Mutating an antibody Fv against methylated-DNA--protein-cysteine methyltransferase

The surface this antibody covers is mainly the C-terminal helix of methylated-DNA--protein-cysteine methyltransferase, together with a neighbouring loop. The helix presents small residues among larger hydrophobic and basic ones, and the loop offers a glutamate. All structures and binding effects described here are computed by a structure prediction model; none is measured in a laboratory.

Target: MRWTVLDSPIGEFSVGTDAEGVRAAHFGRVESGADEPADAAARRAVAELRAYFAGELTGFTVPVSAPGGSEFERAVWREMTRIPYGETLTYGEVARLVGDPGAARAVGVACNRNPIPVLVPCHRIVGAGGKLVGFGGGLPRKVKLLELEAGVALRHAWS

Starting Fv: VH: QVQLVQSGAEVKKPGSSVKVSCKASGGTLSKYFAHWVRQAPGQGLEYLGYIIVNTGHTNYNEKFKGRVTITADKSTSTAYMELSSLRSEDTAVYYCARGNYKEPLYSGLYWGQGTMVTVSS VL: DVVMTQSPLSLPVTLGQPASISCRSSQSPPYRVGGPYNYWFQQRPGQSPRRLIYKKPNQVSGVPDRFSGSGSGTDFTLKISRVEAEDVGVYYCMQVHGAQTTFGQGTKLEIK

Backbone model:
């Protein structure tokens, strides 16, 4: 697995790729011990992330392959990918969608364990009334991601 | 063709509240912004805020935060704006506007006819 | 806080002559977030506003070719190549910064 670092509105952001696609992402710098040539998956992931952070891309097409996780966690991460750009669901709504209506707290834990933030959009899960209750990269980053997406949607709605 | 029809004119006393409705008809009503804009007599346009009707997400102009509440009812295709603690300077025509944000081929922006709200003692 | 400043505020024009309205914002909108969207709205007397231009150089369908936009970033302009009687009204510039929508104070266009 190869790590590539890019600048973004939320600070430095790192994406881990292999021949099959994106395996991991991290808020902050993750460096490899030595320079390696970028592979096709890394170049594609970086190009799409740059477009996303510029507000020019609303959906990722690069393959994403999240490793591990419990059956419940994988179900939550799958539902995250179905939340449209510029929209949100509550923890309770996601709990209902994965078939466990009482599991809103466990959905929050699964969000915190998301191995590929941004590309698997855990920032789109919020508390009731849009309240921000937690985020693995910190609430300031979650706010910026939601504002980026809302701002793009807002300009389109005025267009 | 989409039409936005707003509730009728209102006369209010200072300190009270007003709730203006904006009903959409004639189009697809999921995945749009409902905007609220006001215009005091002889003055320019002033943005109040929006709701993303599909999600309930709102954002308000800081000038009105704490006094303005924007809501929506998806089942009736109606957006609402409520302004509390009314003052004489809140006398204005209140407009709603709707813009679709998810369909590039369907990018219409529609305005309601406006609702006059008069605040007088 | 973003401030949008229009000039002039009052614009008397002879029919058939050109008109120009400038707008300055106190903050740049982020160009890389969806590009430079410079909005112009027209409000005819007694009517709701309508959108004329949402980004340079594009126009909204149904808006006459005599309306055009220029400039970018913090300084942009609406031009009317030949003013017609139906152009009477108030013109507003607008930009979006993050999740904020801010209108200019308006320019009243009149036929003299």
């Amino acid at each position: 697995m190869r790590w590539t670092v890019l600048d973004s509105p939320i600070g430095e952001f790192s994406v881990g790729t292999d021949a099959e696609g994106v395996r991991a992402a991290h808020f902050g710098r993750v460096e490899s011990g030595a320079d390696e040539p970028a592979d096709a998956a890394a170049r594609r992931a970086v190009a799409e992330l740059r477009a996303y952070f510029a507000g020019e891309l609303t959906g990722f097409t690069v393959p994403v392959s999240a490793p591990g996780g419990s059956e419940f966690e994988r179900a939550v991460w799958r539902e995250m990918t179905r939340i449209p750009y510029g929209e949100t669901l509550t923890y309770g709504e996601v709990a209902r969608l994965v078939g466990d209506p009482g599991a809103a707290r466990a959905v929050g834990v699964a969000c915190n364990r998301n191995p590929i933030p941004v590309l698997v959009p855990c920032h789109r899960i919020v508390g009731a009334g849009g309240k921000l209750v937690g985020f693995g990269g910190g609430l300031p980053r979650k706010v910026k991601l939601l504002e980026l997406e809302a701002g793009v949607a807002l300009r389109h709605a005025w267009s | 063709q989409v039409q936005l029809v707003q509730s009728g004119a209102e006369v209010k006393k200072p300190g009270s509240s007003v709730k203006v409705s904006c009903k959409a008809s004639g189009g697809t009503l999921s995945k749009y912004f409902a905007h609220w804009v006001r215009q005091a007599p002889g003055q320019g346009l002033e943005y109040l805020g929006y709701i993303i009707v599909n999600t309930g997400h709102t954002n308000y102009n800081e000038k009105f935060k704490g006094r303005v509440t924007i809501t929506a009812d998806k089942s009736t295709s109606t957006a609402y704006m409520e302004l509390s603690s009314l003052r004489s300077e809140d006398t204005a025509v209140y407009y709603c506007a709707r813009g679709n944000y998810k369909e590039p081929l369907y990018s219409g922006l529609y305005w309601g006819q406006g609702t006059m709200v008069t605040v007088s003692s | 806080d973003v401030v949008m400043t229009q000039s002039p505020l009052s614009l008397p024009v002879t029919l058939g002559q050109p008109a120009s309205i400038s707008c300055r914002s106190s903050q740049s909108p982020p160009y890389r977030v969806g590009g430079p969207y410079n909005y112009w709205f027209q409000q005819r007397p007694g009517q709701s506003p309508r959108r004329l231009i949402y980004k340079k150089p594009n126009q909204v369908s149904g808006v006459p070719d005599r309306f055009s936009g220029s400039g970018s970033g913090t300084d942009f302009t609406l031009k009317i190549s030949r003013v017609e009687a139906e152009d009477v009204g108030v013109y507003y510039c607008m930009q979006v910064h993050g999740a904020q929508t801010t209108f200019g104070q308006g320019t009243k266009l009149e036929i003299k």

Numbering runs sequentially along each chain rather than following an antibody scheme. In the starting model, target W158 sits in a pocket between the two variable domains, heavy-chain loops reach target E87, and light-chain tyrosines meet target R155. Each mutant is built from and compared with the incumbent, the best design so far.

1. Q: What does light-chain Q100L, in CDR-L3, do? A: It is predicted to be neutral, and the incumbent stays. Glutamine and leucine both merely graze target L154, so the more hydrophobic side chain probably has little to bury itself against. Elsewhere, heavy-chain Y101 gains packing on target E87, while heavy-chain K102 loses a hydrogen bond to the backbone of target Y85.

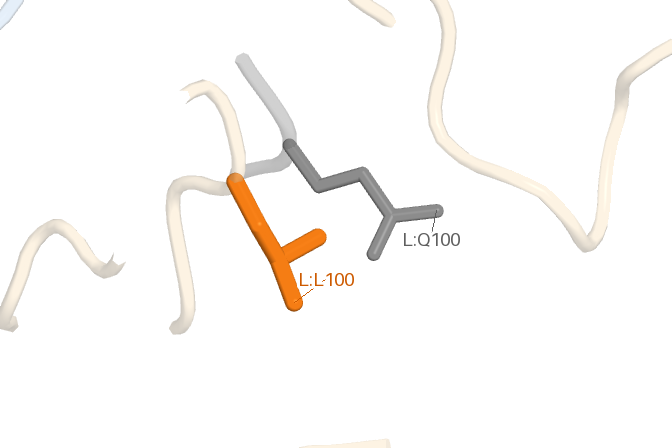
Light-chain Q100L, with the old side chain gray and the new one orange; target residues, blue in close-ups, are too distant to appear here. Only one of the repeated predictions is pictured each time, with dashes for its possible hydrogen bonds; the text follows the consensus of the predictions, so the two can differ.

2. Q: How does heavy-chain G99L, in CDR-H3, fare? A: It ranks far lower. The glycine lies just within reach of target A157, and the mutant cannot be placed reliably on the target. A branched side chain may not fit where there was only a hydrogen, or the loop may need glycine's backbone freedom.

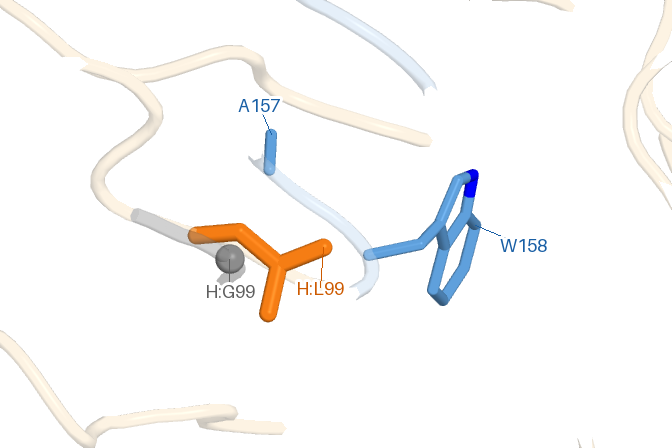
Heavy-chain G99L with target A157 and W158.

3. Q: What follows from heavy-chain H35W, in CDR-H1? A: It is predicted to weaken binding. The histidine lines the pocket for target W158, and the mutant has no dependable pose. A second bulky indole plausibly takes up space that the target's tryptophan needs.

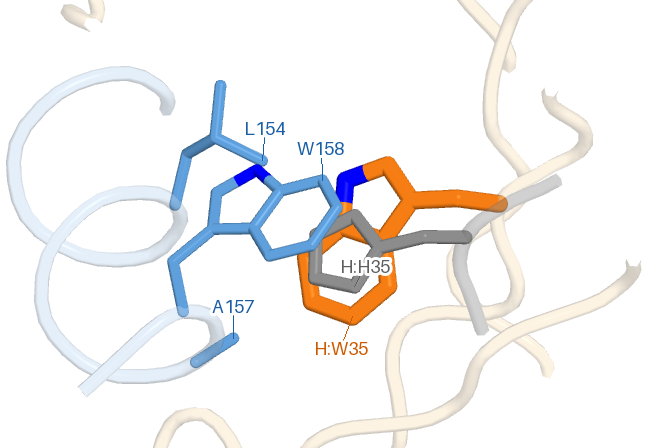
Heavy-chain H35W with target L154, A157 and W158.

4. Q: What happens when heavy-chain F33R, in CDR-H1, is paired with light-chain R32Y, in CDR-L1? A: The pair is predicted to be strongly deleterious. In the incumbent, the phenylalanine rests on target A153, L154 and A157, while the light-chain arginine only brushes target E56. The mutant's placement is uncertain. Putting a charge against that nonpolar helix face could be costly, but the effects of the two mutations cannot be separated.

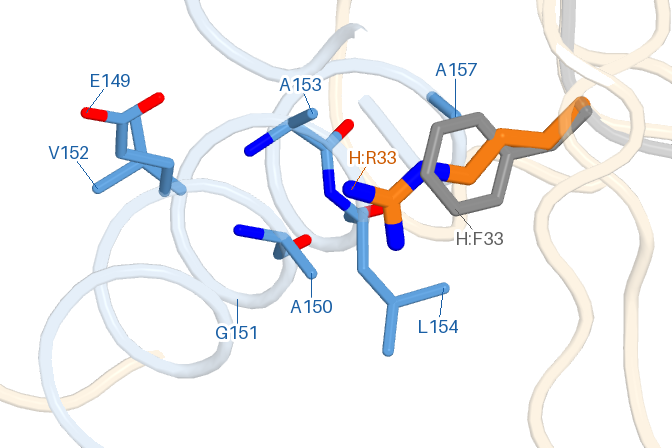
Heavy-chain F33R, overlaid on the incumbent's pose, with target E149 through L154 and A157.

5. Q: Where does heavy-chain G99N, in CDR-H3, rank? A: It ranks lower. The glycine's light touch on target A157 gives way to a complex too uncertain to interpret. Polar asparagine costs less than leucine, but its loss suggests that hydrophobicity is not the whole problem.

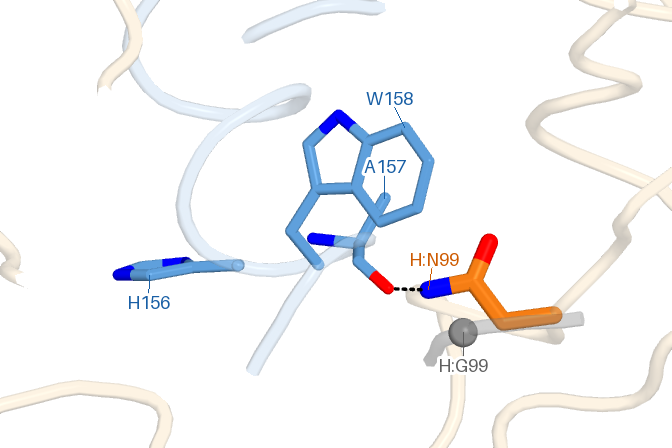
Heavy-chain G99N with target H156, A157 and W158.

6. Q: What about heavy-chain G99M, at the same position? A: It is predicted to weaken binding greatly. Methionine is unbranched and flexible, yet it too yields no trustworthy pose. With leucine, asparagine and methionine all trailing glycine, this spot beside target A157 appears to need either minimal bulk or a backbone shape that glycine adopts easily.

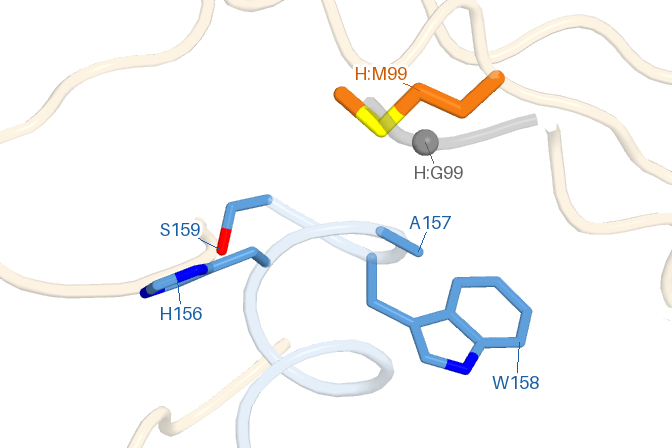
Heavy-chain G99M with target H156, A157, W158 and S159.

7. Q: How do light-chain R32D, in CDR-L1, and light-chain A99G, in CDR-L3, fare together? A: They rank higher, and both pass into the new incumbent. Where the arginine only skimmed target E56, the aspartate forms a salt bridge with target R155. The glycine, like the alanine before it, hardly meets target L154. Light-chain Y31 also gains packing on target P9 and L148. Charge complementarity is an appealing explanation, although neither mutation is tested alone.

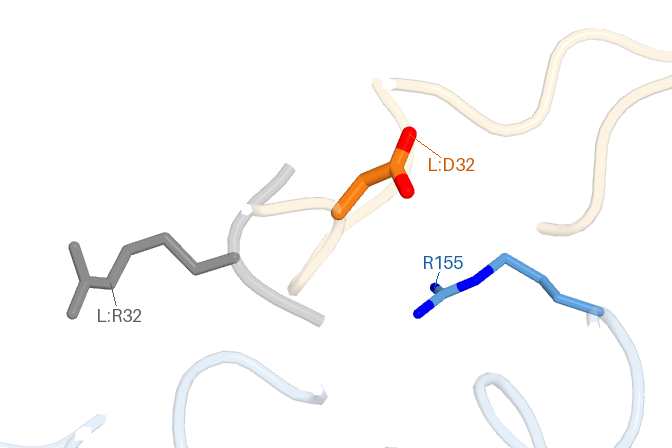
Light-chain R32D with target R155, the previous binder overlaid on the mutant's pose.

8. Q: What is the effect of heavy-chain F33Y, in CDR-H1? A: It is predicted to be beneficial and is carried forward. Phenylalanine contacts target A153, L154 and A157, whereas tyrosine keeps only A157 in this model. Heavy-chain N100 gains a hydrogen bond to the backbone of target S159, and heavy-chain T55 loses its packing on target E87. The added hydroxyl may shift the fit while preserving an aromatic face, but the contacts do not clearly explain the gain.

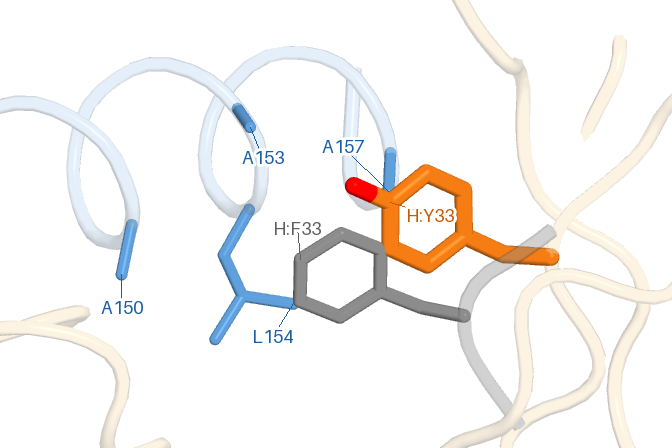
Heavy-chain F33Y with target A150, A153, L154 and A157.

9. Q: How does light-chain V96Y, in CDR-L3, compare with the incumbent? A: It ranks far lower. The valine nestles against target G151, L154 and R155, and the tyrosine mutant finds no convincing placement. A compact side chain probably lets the helix approach closely, where a large ring would hold it off.

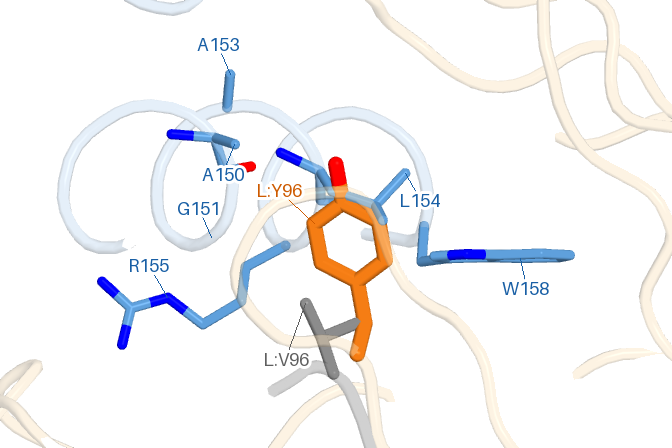
Light-chain V96Y, overlaid on the incumbent's pose, with target A150, G151, A153, L154, R155 and W158.

10. Q: What does heavy-chain P104G do in CDR-H3? A: It is predicted to strengthen binding and joins the incumbent. Neither residue makes more than glancing contact with target H156, but nearby heavy-chain K102 gains a hydrogen bond from its backbone to that histidine. Removing proline's ring may free the loop to settle against the helix.

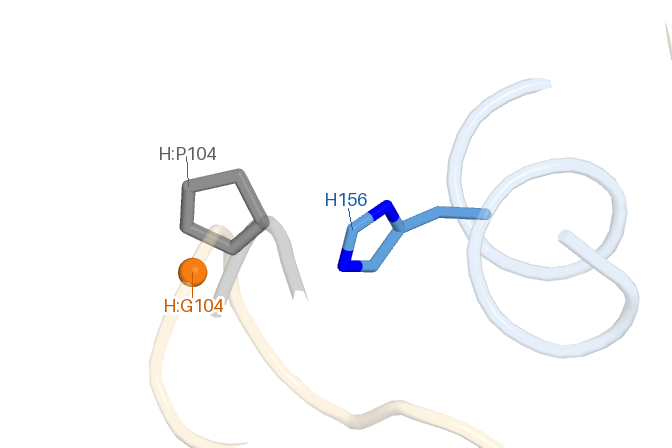
Heavy-chain P104G with target H156.

11. Q: What results from combining heavy-chain Y33F, in CDR-H1, with heavy-chain L109N, in CDR-H3? A: The combination is predicted to be highly deleterious. In the incumbent, the tyrosine lies against target L154 and A157 and the leucine against target W158; the mutant gives no reliable complex. One mutation undoes an earlier gain and the other makes the tryptophan pocket more polar, so either could contribute.

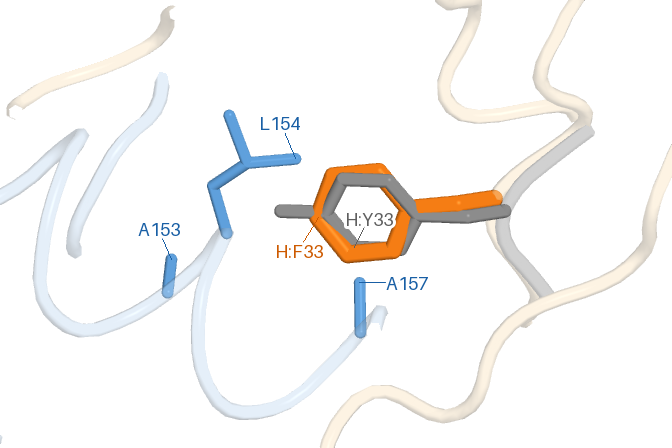
Heavy-chain Y33F, overlaid on the incumbent's pose, with target A153, L154 and A157.

12. Q: What does heavy-chain L109N do alone? A: It ranks far lower, so this mutation is sufficient for a large loss. Asparagine still touches target W158, as leucine does, while light-chain Y31 loses its packing on target R155. Keeping a contact need not preserve its value: an amide is costly to strip of water and probably makes a poorer pocket wall than leucine's hydrocarbon.

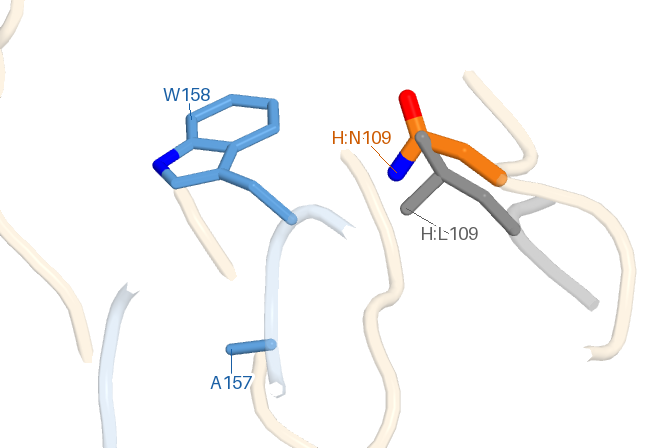
Heavy-chain L109N with target A157 and W158.

13. Q: How does a mutant with heavy-chain E103L, in CDR-H3, and light-chain G98Q, in CDR-L3, perform? A: It is predicted to weaken binding. The glutamate scarcely reaches target H156, whereas leucine packs against target T58, Y85 and H156. Heavy-chain N100 and L105 add hydrogen bonds to target H156, and heavy-chain Y106 meets target S159. However, the glycine's backbone hydrogen bond with target G151 disappears, glutamine finds no lasting contact, and heavy-chain I52, T55 and H57 lose contacts with target E87. The losses seem to outweigh the gains, though neither mutation can be singled out.

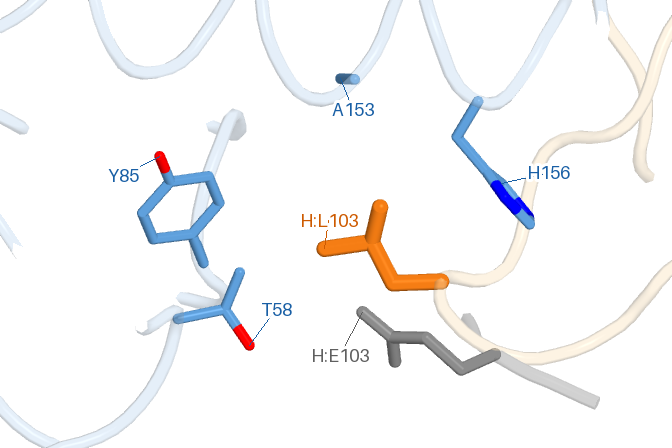
Heavy-chain E103L with target T58, Y85, A153 and H156.

14. Q: What comes of light-chain Y31T, in CDR-L1? A: It ranks far lower. The tyrosine spreads across target L148, G151, V152 and R155, while threonine only grazes target A54. Heavy-chain Y101 also loses its hydrogen bond and packing with target E87, and heavy-chain K102 its hydrogen bond to target H156. Threonine is probably too short to cover this patch, and the distant losses suggest that the ring helps orient the whole Fv.

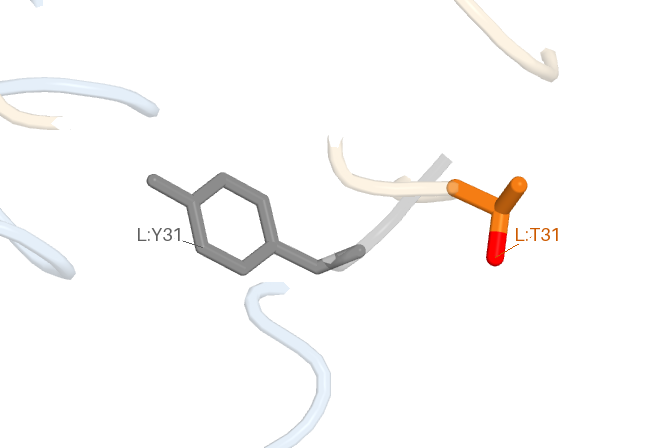
Light-chain Y31T, the incumbent overlaid on the mutant's pose, with no target residue near enough to draw.

The best design overall is mutant 10, which ranks far higher than the start. It carries heavy-chain F33Y and P104G with light-chain R32D and A99G, and its interface is predicted with moderate confidence.

Final Fv: VH: QVQLVQSGAEVKKPGSSVKVSCKASGGTLSKYYAHWVRQAPGQGLEYLGYIIVNTGHTNYNEKFKGRVTITADKSTSTAYMELSSLRSEDTAVYYCARGNYKEGLYSGLYWGQGTMVTVSS VL: DVVMTQSPLSLPVTLGQPASISCRSSQSPPYDVGGPYNYWFQQRPGQSPRRLIYKKPNQVSGVPDRFSGSGSGTDFTLKISRVEAEDVGVYYCMQVHGGQTTFGQGTKLEIK

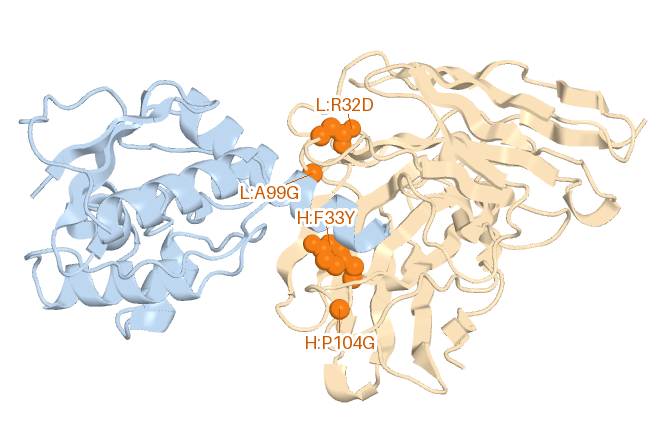
The final complex, with the target pale blue, the binder pale orange and the side chains that differ from the start as orange spheres.

The predictions favor a binder that encloses target W158 in a largely hydrophobic pocket. Heavy-chain H35, Y47, L109 and W111 line it with light-chain Y39, F41 and M94, and light-chain T101 adds a hydrogen bond. Along the helix, they favor tyrosines at light-chain 31 and heavy-chain 33, a compact valine at light-chain 96, and glycines at heavy-chain 99 and 104. An aspartate at light-chain 32, facing target R155, is favored together with glycine at light-chain 99.

Polar contacts complete the modelled interface: heavy-chain T55 and Y101 bond to target E87, light-chain G98 to the backbone of target G151, and light-chain R51 to the backbone of target W158 and S159. The predictions argue against extra bulk at heavy-chain 35 or 99 or light-chain 96, a polar amide at heavy-chain 109, and a short side chain at light-chain 31. More tentatively, since the evidence comes from paired mutations, they disfavor a positive charge at heavy-chain 33 and new contacts bought at the expense of those with target E87 and G151.